# Tuning an antibody Fv against a cyanobacterial DUF1707 protein

The target was a DUF1707 domain-containing protein from Synechococcaceae cyanobacterium SM2_3_1.

Target sequence: MDIASVRAIVDRALADGKLTAAEHDEIEAAILADGVVTVEEMELLESIAEQVRQGQIELIGPDGRPV

Starting Fv, with heavy (HC) and light (LC) chains each numbered sequentially: VH: QVQLQESGPGLVAPSQSLSITCTVSGFSLSSSSVNWVRQPPGKGLEWLGMISSNGRTFYNSALKSRLSISKDNSKSQVFLKMNSLHTDDTARYYCARTYFFGIKYWGQGTTLTVSS VL: DIVLTQSPASLSASVGETVTITCRASGNVRSWLAWYQQKQGKSPQLLVYYASVLVDGVPSRFSGSGSGTQYSLKINSLQPEDFGSYYCQHDYNFPYTFGGGTKLEIK

A model of the two together, with the target as the first chain:
Amino acid sequence: MDIASVRAIVDRALADGKLTAAEHDEIEAAILADGVVTVEEMELLESIAEQVRQGQIELIGPDGRPV
Amino acid sequence: QVQLQESGPGLVAPSQSLSITCTVSGFSLSSSSVNWVRQPPGKGLEWLGMISSNGRTFYNSALKSRLSISKDNSKSQVFLKMNSLHTDDTARYYCARTYFFGIKYWGQGTTLTVSS
Amino acid sequence: DIVLTQSPASLSASVGETVTITCRASGNVRSWLAWYQQKQGKSPQLLVYYASVLVDGVPSRFSGSGSGTQYSLKINSLQPEDFGSYYCQHDYNFPYTFGGGTKLEIK
Repeated sequence: MDIASVRAIVDRALADGKLTAAEHDEIEAAILADGVVTVEEMELLESIAEQVRQGQIELIGPDGRPV
Repeated sequence: QVQLQESGPGLVAPSQSLSITCTVSGFSLSSSSVNWVRQPPGKGLEWLGMISSNGRTFYNSALKSRLSISKDNSKSQVFLKMNSLHTDDTARYYCARTYFFGIKYWGQGTTLTVSS
Repeated sequence: DIVLTQSPASLSASVGETVTITCRASGNVRSWLAWYQQKQGKSPQLLVYYASVLVDGVPSRFSGSGSGTQYSLKINSLQPEDFGSYYCQHDYNFPYTFGGGTKLEIK
């Protein structure tokens, strides 16, 4: 999975305000795939974390409940 | 429910090798990262390493030459191996799942004592 | 490797008091800092991630703050269940590391 695919997941999460456990797992797998986190990937992760901090995205655990 | 459970030998002599198994349920190892963390009696937490969903491994710098983390996705098991044990390796060993931006799900830990 | 220095190493406080625990990083961790609570005989529990985001179900009397190399965990109006050990941990880069811990005891 490339950075464009990760951005697509983020866009879907922004549209409904939720990031699911499965979506997080896909993002993590893509970012750690080669053992090196790029500046672009780090900035994307920081954007997600900031949107969670601001309440724009809610993290949803594997049990369907907020994290 | 997400659960992790460690199992290990309990008591091992110095210079021998440790093997601890983490059995997981409620999530897939093919899609999640698992951390190993230890805690010597009365002391703090020490991160040992992590195995990612894709099987990439990352290790504590000081212990890297003695550690190996592997997994079997089909058995839902993660393995910690440590060679050349010292009495200082006496600790409670945890496996724990990374979730989003933190280590949210922890096993109850298993105690290893390294003693003659 | 990034070293996390927690202070104080221990403190005693009464129920109802407000306490602050600090975590100083030897390099910029860009808010990739988590806080854990560990009660005696139990596994650690994640309280805060990304410096200031509370895990769901953690009481609002807990708050995390900071940026760069300086981070804090504040506990307002301590309750009996808040006594135990607290650890900071960074996940900015590998290897991850923990702070040395802070033991919070009832006075």

All structures and binding effects described here were predicted by computer, not measured.

## 1. HC Ser52Asn

HC Ser52Asn, in CDR-H2, gave a predicted loss. The serine had only grazed target Leu32, and with asparagine the complex could not be placed reliably. A larger polar group may sit poorly beside that leucine. The starting design remained the baseline, the design to beat.

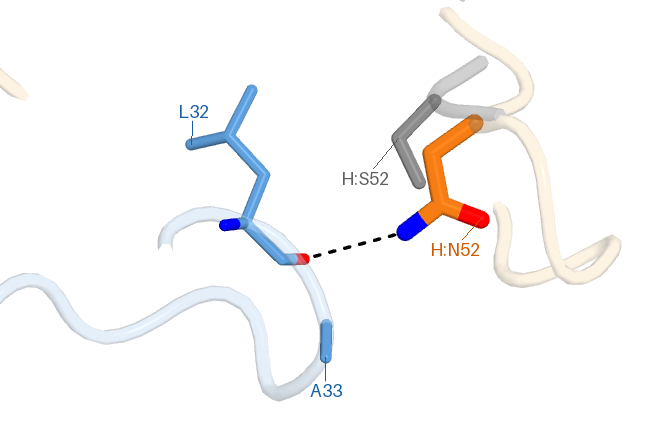
HC Ser52Asn near target Leu32 and Ala33, with the old side chain in gray, the new one in orange and target residues in blue. In every panel, a dashed line is a polar contact in that particular model; the discussion ignores those that don't recur across predictions.

## 2. HC Ser32His

A large predicted loss followed HC Ser32His in CDR-H1. The serine had sat at the edge of target Asp25 and Glu28, and the mutant had no trustworthy binding pose. An imidazole ring may need more room than this spot offers.

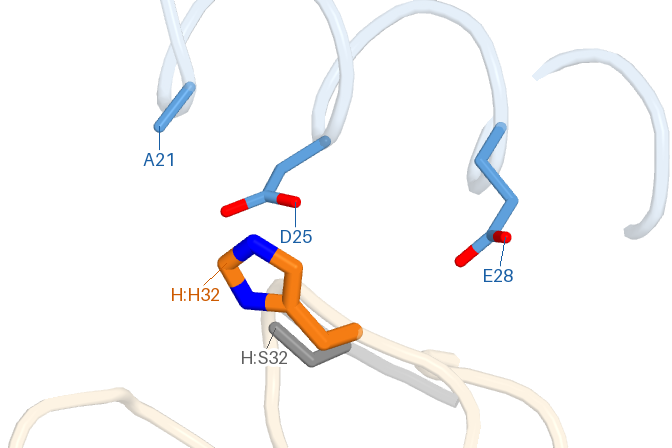
HC Ser32His laid onto the earlier design's pose, with target Ala21, Asp25 and Glu28.

## 3. HC Asn54Gln and LC Asp56Asn

Together, HC Asn54Gln and LC Asp56Asn produced a predicted gain. In CDR-H2, Asn54 had only brushed target Ala29 and Ala33, whereas the longer glutamine packed against Ala33. In CDR-L2, Asp56 had rested on target Pro66 and Val67; asparagine kept the Val67 contact and added a hydrogen bond between their backbones.

Better reach or one less negative charge facing an acidic target could have helped, but the effects could not be separated. Both mutations entered the baseline.

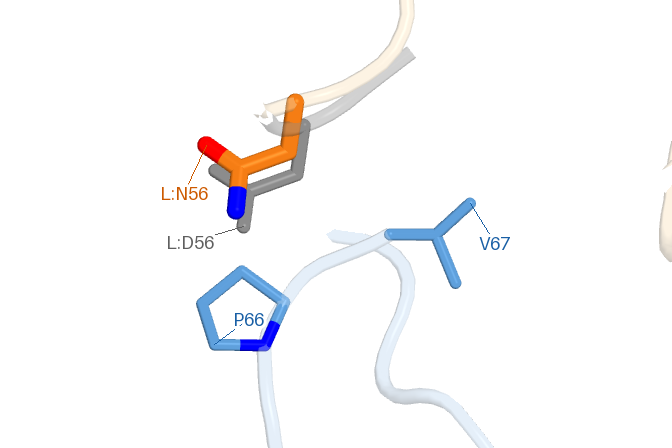
LC Asp56Asn with target Pro66 and Val67.

## 4. HC Tyr99Glu and LC Ser52Asp

Pairing HC Tyr99Glu with LC Ser52Asp brought a predicted gain. Tyr99, in CDR-H3, had covered target Ala21, His24, Gly61, Pro62 and Val67 and hydrogen-bonded to the Ile60 backbone. Glutamate retained only a glancing contact with Pro62, but neighboring HC Phe100 picked up target Thr20, Ala21 and Ile60. In CDR-L2, a serine that had scarcely reached target Arg53 became an aspartate that formed a salt bridge with it.

The charge pair and the better-seated phenylalanine plausibly outweighed the tyrosine's contacts and a few others lost nearby. Both mutations were carried forward.

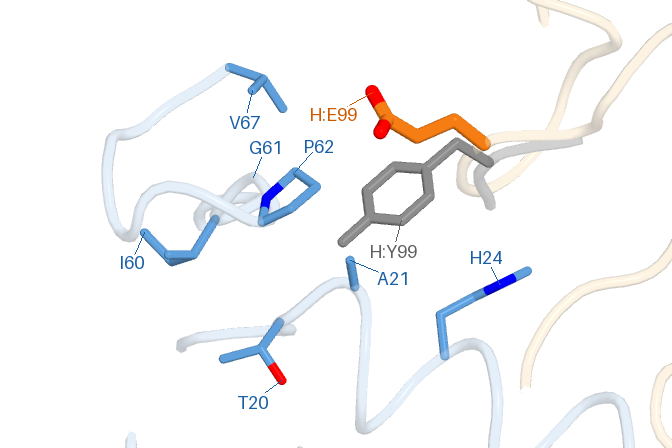
HC Tyr99Glu with target Thr20, Ala21, His24, Ile60, Gly61, Pro62 and Val67.

## 5. LC Tyr50Val and LC Tyr92Ser

LC Tyr50Val with LC Tyr92Ser came out as a predicted loss. Tyr50, in CDR-L2, had lain against Ala49, Glu50 and Arg53 on a target helix and hydrogen-bonded to Glu50. Valine kept Ala49 and Arg53, including a backbone hydrogen bond to the latter, but lost Glu50 entirely. In CDR-L3, Tyr92 had skimmed target Met42 and Glu46, and serine skimmed only Met42. Losing Glu50 was the more visible change, though either mutation could have contributed.

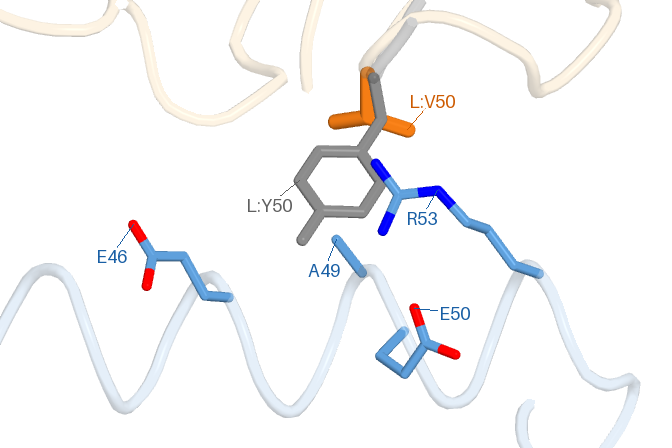
LC Tyr50Val with target Glu46, Ala49, Glu50 and Arg53.

## 6. LC Ser31Asn and LC Asn56Ile

Predicted binding was essentially unchanged by LC Ser31Asn and LC Asn56Ile. Position 31, in CDR-L1, stayed on the fringe, lightly touching target Glu50 as well as Arg53. Isoleucine at 56 packed on target Val67 as asparagine had, suggesting that this contact accepts polar and nonpolar side chains alike. Neither mutation was kept.

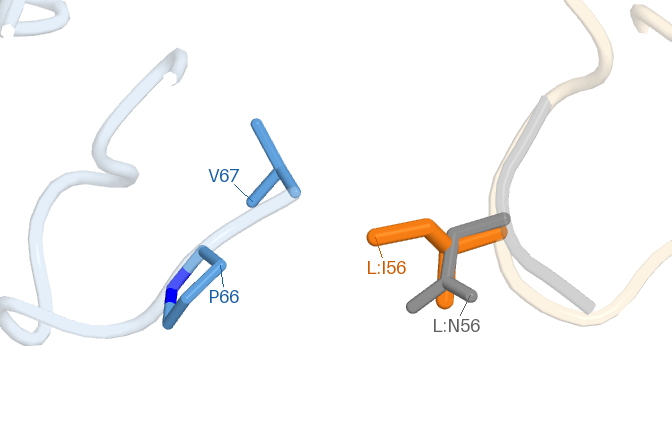
LC Asn56Ile with target Pro66 and Val67.

## 7. HC Ser52Val and LC Tyr92Asn

The combination of HC Ser52Val and LC Tyr92Asn led to a predicted loss. HC Ser52 by now packed on target Leu32, and valine did the same, so its extra hydrophobic bulk found no new partner. Asn92 no longer reached target Glu46, and LC Trp32 lost its hydrogen bond to that glutamate. HC Phe101 regained target Ala49, but the weakened hold on Glu46 may have mattered more.

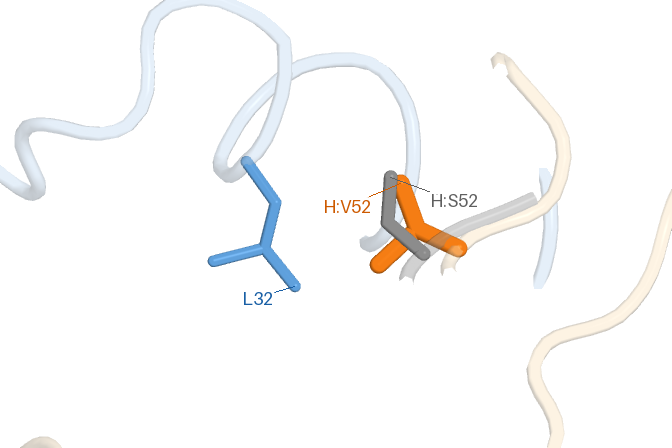
HC Ser52Val with target Leu32.

## 8. HC Arg97Glu and LC Tyr50Trp

HC Arg97Glu plus LC Tyr50Trp caused a large predicted loss, and no dependable pose emerged. Arg97, in CDR-H3, was only lightly touching target Asp25 in this baseline, but reversing its charge would put two acids close together. Tryptophan at LC 50 replaced the tyrosine that bonded to target Glu50 with a bulkier ring lacking a hydroxyl. Either change could have been disruptive.

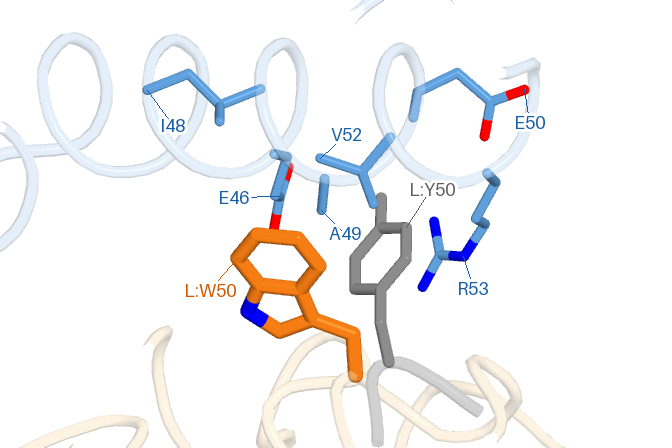
LC Tyr50Trp with target Glu46, Ile48, Ala49, Glu50, Val52 and Arg53.

## 9. HC Ser52Asn and LC Phe94Leu

For HC Ser52Asn with LC Phe94Leu, the result was a large predicted loss. Both original residues had packed on target Leu32. Asn52 instead grazed target Glu28 and Ala29, while Leu94, in CDR-L3, hardly reached Leu32. HC Arg56 also lost target Ala33, HC Phe58 lost Gly35, and LC Tyr50 lost its bond to Glu50.

The grip around Leu32 appeared to loosen from both sides. Since HC Ser52Asn had been unfavorable alone, the cost of LC Phe94Leu remained uncertain.

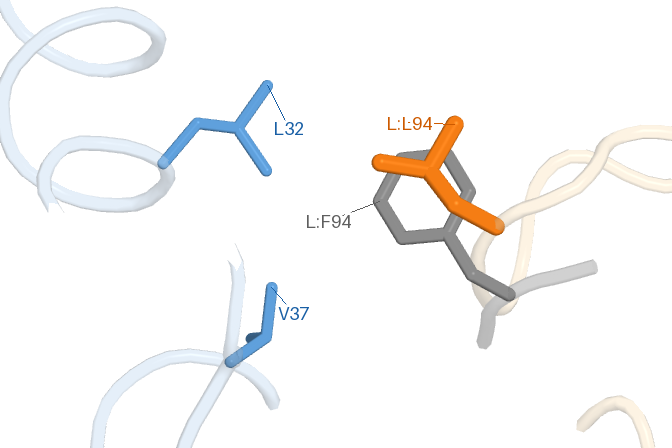
LC Phe94Leu with target Leu32 and Val37.

## 10. LC Tyr50Phe

On its own, LC Tyr50Phe produced a large predicted loss. Phenylalanine kept target Ala49 and the backbone hydrogen bond to Arg53, but lost all contact with Glu50 and its packing on Arg53. Nearby, LC Trp32 came away from Ala49.

The two side chains differ only by a hydroxyl, so that group probably anchored the ring by donating a hydrogen bond to Glu50. The contacts did not explain why this loss exceeded that of the valine-containing mutant 5.

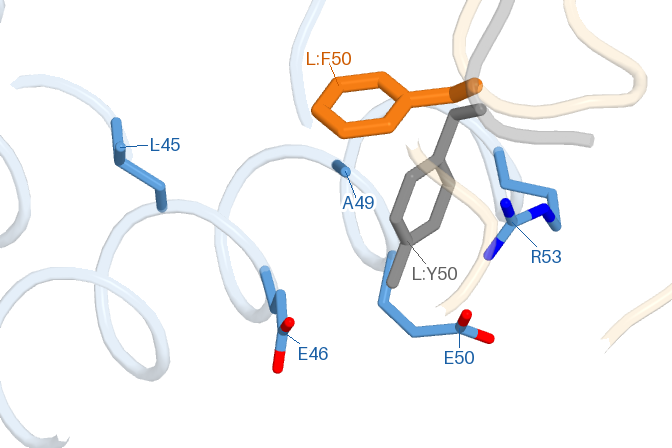
LC Tyr50Phe with target Leu45, Glu46, Ala49, Glu50 and Arg53.

## 11. LC Asp52Tyr and LC Tyr92Met

A predicted loss came with LC Asp52Tyr and LC Tyr92Met. Tyr52 still packed on target Arg53 but, being uncharged, could not keep the salt bridge. Met92 brushed target Met42 and missed Glu46. LC Tyr50 also lost its contacts with Glu50 and its backbone bond to Arg53. The aspartate may have helped hold CDR-L2 against the helix, although this pair did not isolate its role.

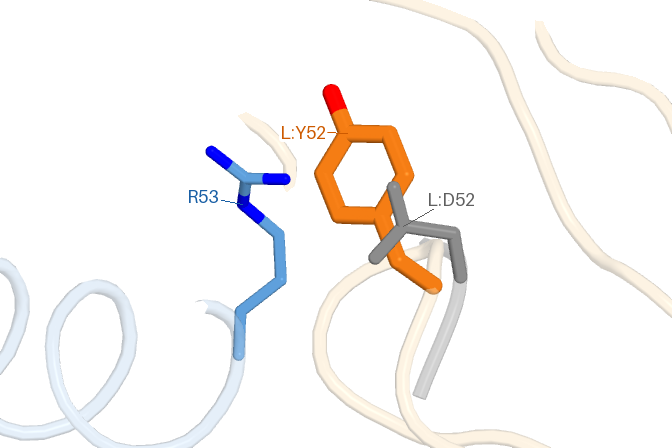
LC Asp52Tyr with target Arg53.

## 12. HC Ser31Lys and HC Ser32Ala

Two CDR-H1 mutations, HC Ser31Lys and HC Ser32Ala, added up to a predicted loss. Both serines had been in marginal contact with target Asp25. Lysine stayed marginal and formed no salt bridge, while alanine made no lasting target contact. A new hydrogen bond from LC Asn56 to the target Pro66 backbone did not rescue the mutant. Placing a positive charge near an acid was apparently not enough.

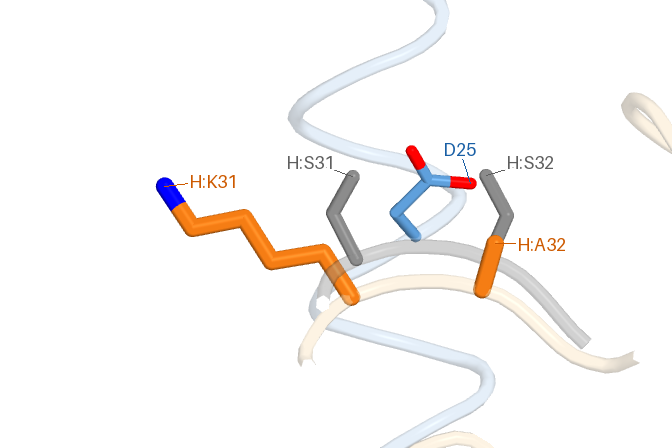
HC Ser31Lys and HC Ser32Ala with target Asp25.

## 13. LC Tyr50Ala and LC Val53Thr

LC Tyr50Ala and LC Val53Thr together gave a large predicted loss, with no reliable docking arrangement. Alanine removed the ring and hydroxyl that had engaged target Ala49, Glu50 and Arg53. Threonine put a polar group where Val53 had packed on Arg53. Given mutant 10, losing the tyrosine was the likelier cause.

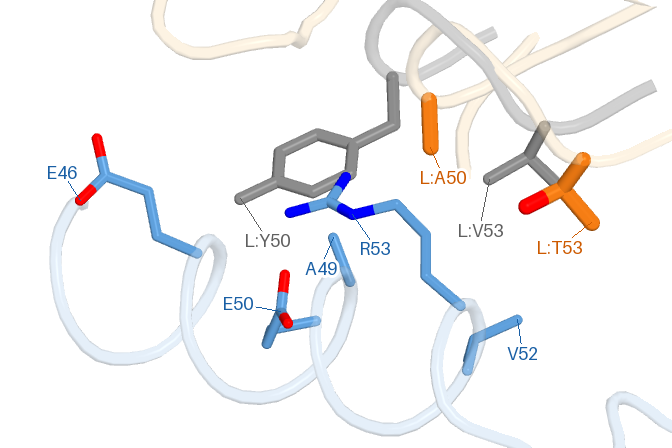
LC Tyr50Ala and LC Val53Thr with target Glu46, Ala49, Glu50, Val52 and Arg53.

## 14. HC Phe100Tyr

The single mutation HC Phe100Tyr resulted in a large predicted loss. Phe100 had nestled among target Leu19, Thr20, Ala21, His24, Leu59, Ile60 and Val67. Tyrosine added hydrogen bonds to the backbones of Leu19, Ala21 and Ile60, but stopped packing on Thr20 and Ala21.

More hydrogen bonds did not mean better predicted binding. Burying a hydroxyl means stripping away its water, and fitting it here may also have displaced a well-seated ring.

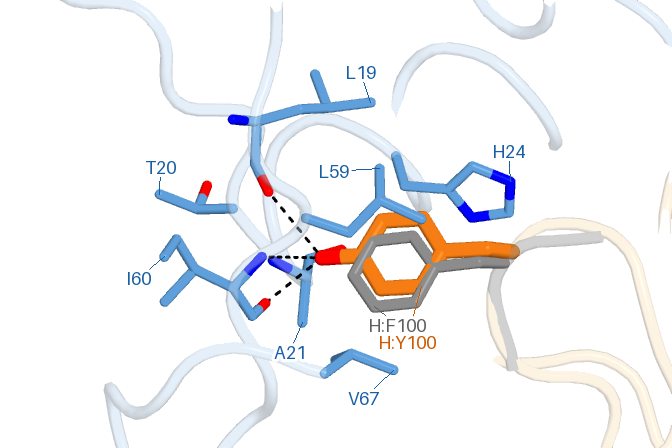
HC Phe100Tyr with target Leu19, Thr20, Ala21, His24, Leu59, Ile60 and Val67.

## 15. HC Arg56Val

HC Arg56Val, in CDR-H2, yielded a predicted gain. Arginine had packed on target Ala33 and Asp34 without forming a salt bridge, and valine kept only Ala33. A compact hydrophobic side chain may suit that alanine better than a long, flexible one with an unpaired charge, though the contacts alone did not establish why. This mutant became the baseline.

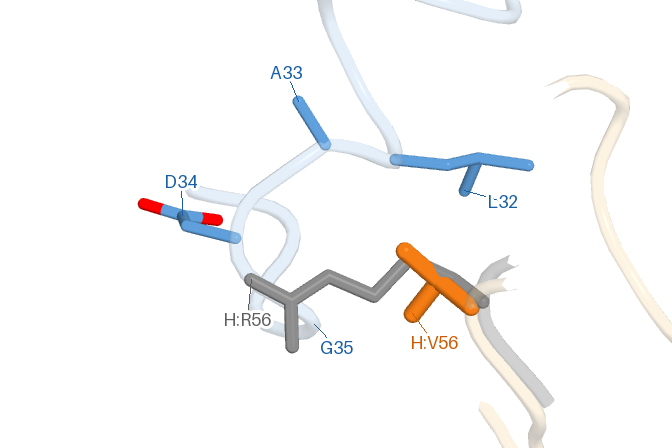
HC Arg56Val with target Leu32, Ala33, Asp34 and Gly35.

## 16. LC Ala51Ile and LC Tyr92Asn

Combining LC Ala51Ile with LC Tyr92Asn gave a predicted loss. In CDR-L2, isoleucine turned a faint touch on target Arg53 into real packing, while Asn92 again fell short of target Glu46. LC Ser31 gained a hydrogen bond to Glu46, but LC Arg30 lost its salt bridge there. HC Phe100 lost its backbone bond to target His24, and HC Phe101 traded Leu59 for Leu45. The local improvement seemed to come with a poorer fit elsewhere.

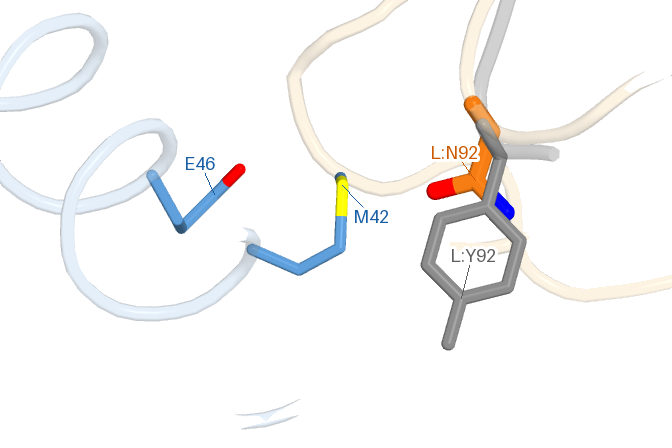
LC Tyr92Asn with target Met42 and Glu46.

## 17. LC Arg30Gly and LC Asn56Asp

LC Arg30Gly with LC Asn56Asp was about neutral for predicted binding. Glycine gave up the CDR-L1 salt bridge to target Glu46, and Asp56 packed on target Val67 just as asparagine had. Meanwhile, HC Ser32 gained a hydrogen bond to target Asp25, HC Glu99 packed on Pro62, and HC Phe101 reached Ala49. Either the salt bridge contributed little or these additions offset it. The baseline was retained.

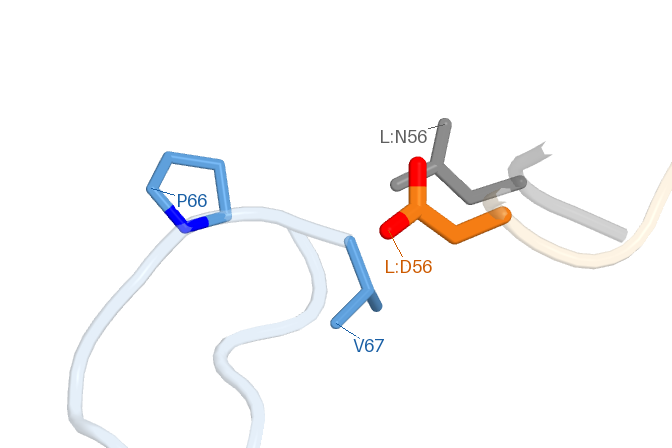
LC Asn56Asp with target Pro66 and Val67.

## 18. HC Ser32Asn and HC Phe100Tyr

A predicted loss resulted from HC Ser32Asn with HC Phe100Tyr. Asparagine grazed target Glu28 in addition to Asp25 but bonded to neither. Tyr100 again formed hydrogen bonds to the target backbone at Leu19, Ala21 and Ile60, yet packed only on Leu19, His24 and Leu59. The backbone bond to His24 disappeared, as did HC Phe101's packing there. As in mutant 14, the hydroxyl seemed to cost the ring its snug fit.

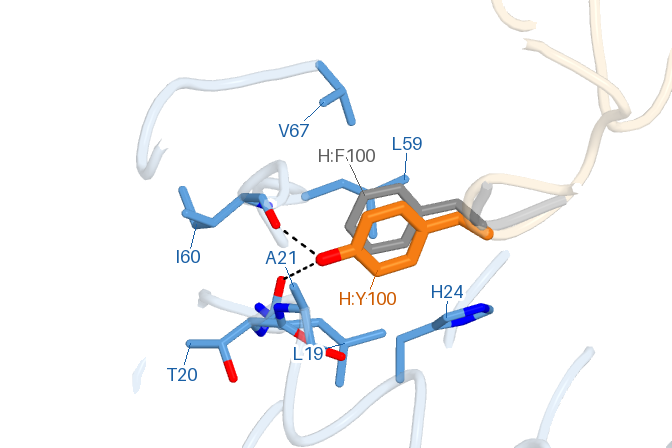
HC Phe100Tyr with target Leu19, Thr20, Ala21, His24, Leu59, Ile60 and Val67.

## The best design

Mutant 15 was the best overall, with a confidently modelled interface and a large predicted gain over the start. It carried HC Asn54Gln, Arg56Val and Tyr99Glu, along with LC Ser52Asp and Asp56Asn.

Final Fv: VH: QVQLQESGPGLVAPSQSLSITCTVSGFSLSSSSVNWVRQPPGKGLEWLGMISSQGVTFYNSALKSRLSISKDNSKSQVFLKMNSLHTDDTARYYCARTEFFGIKYWGQGTTLTVSS VL: DIVLTQSPASLSASVGETVTITCRASGNVRSWLAWYQQKQGKSPQLLVYYADVLVNGVPSRFSGSGSGTQYSLKINSLQPEDFGSYYCQHDYNFPYTFGGGTKLEIK

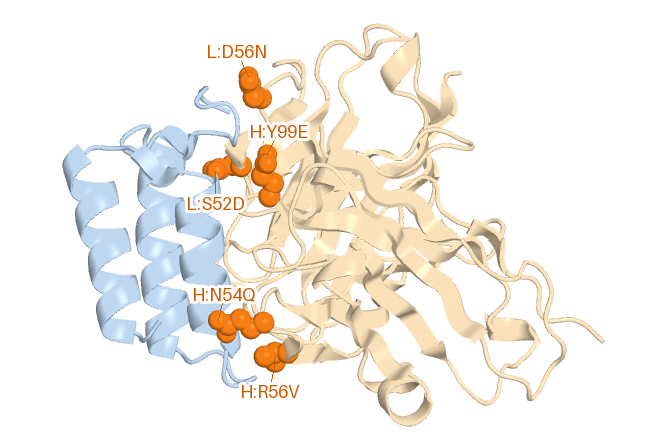
The final complex, with the target in pale blue, the binder in pale orange and side chains that differ from the start as orange spheres.

## What this target wants

The predictions favored two aromatic anchors with opposite needs. HC 100 did best as phenylalanine, an entirely nonpolar ring among target Leu19, Ala21, His24, Leu59, Ile60 and Val67. LC 50 did best as tyrosine, lying along target Ala49 and Arg53 and hydrogen-bonding to Glu50. Adding a hydroxyl to the first or removing it from the second each brought a large predicted loss.

Around target Leu32 and Ala33, the favored arrangement was a small serine at HC 52, valine at HC 56, and phenylalanines at HC 58 and LC 94. The best design also matched target charges, with LC Asp52 facing Arg53 and HC Arg97 facing Asp25, while HC Ser33 bonded to Glu28 and LC Trp32 to Glu46. LC 56 appeared tolerant, and the LC Arg30 salt bridge may be dispensable.

The predictions argued against enlarging HC Ser32 or HC Ser52 and, from paired mutations only, against putting an acid at HC 97 or replacing LC Tyr92. They also gave no reason to accept extra hydrogen bonds at the expense of an anchor's packing.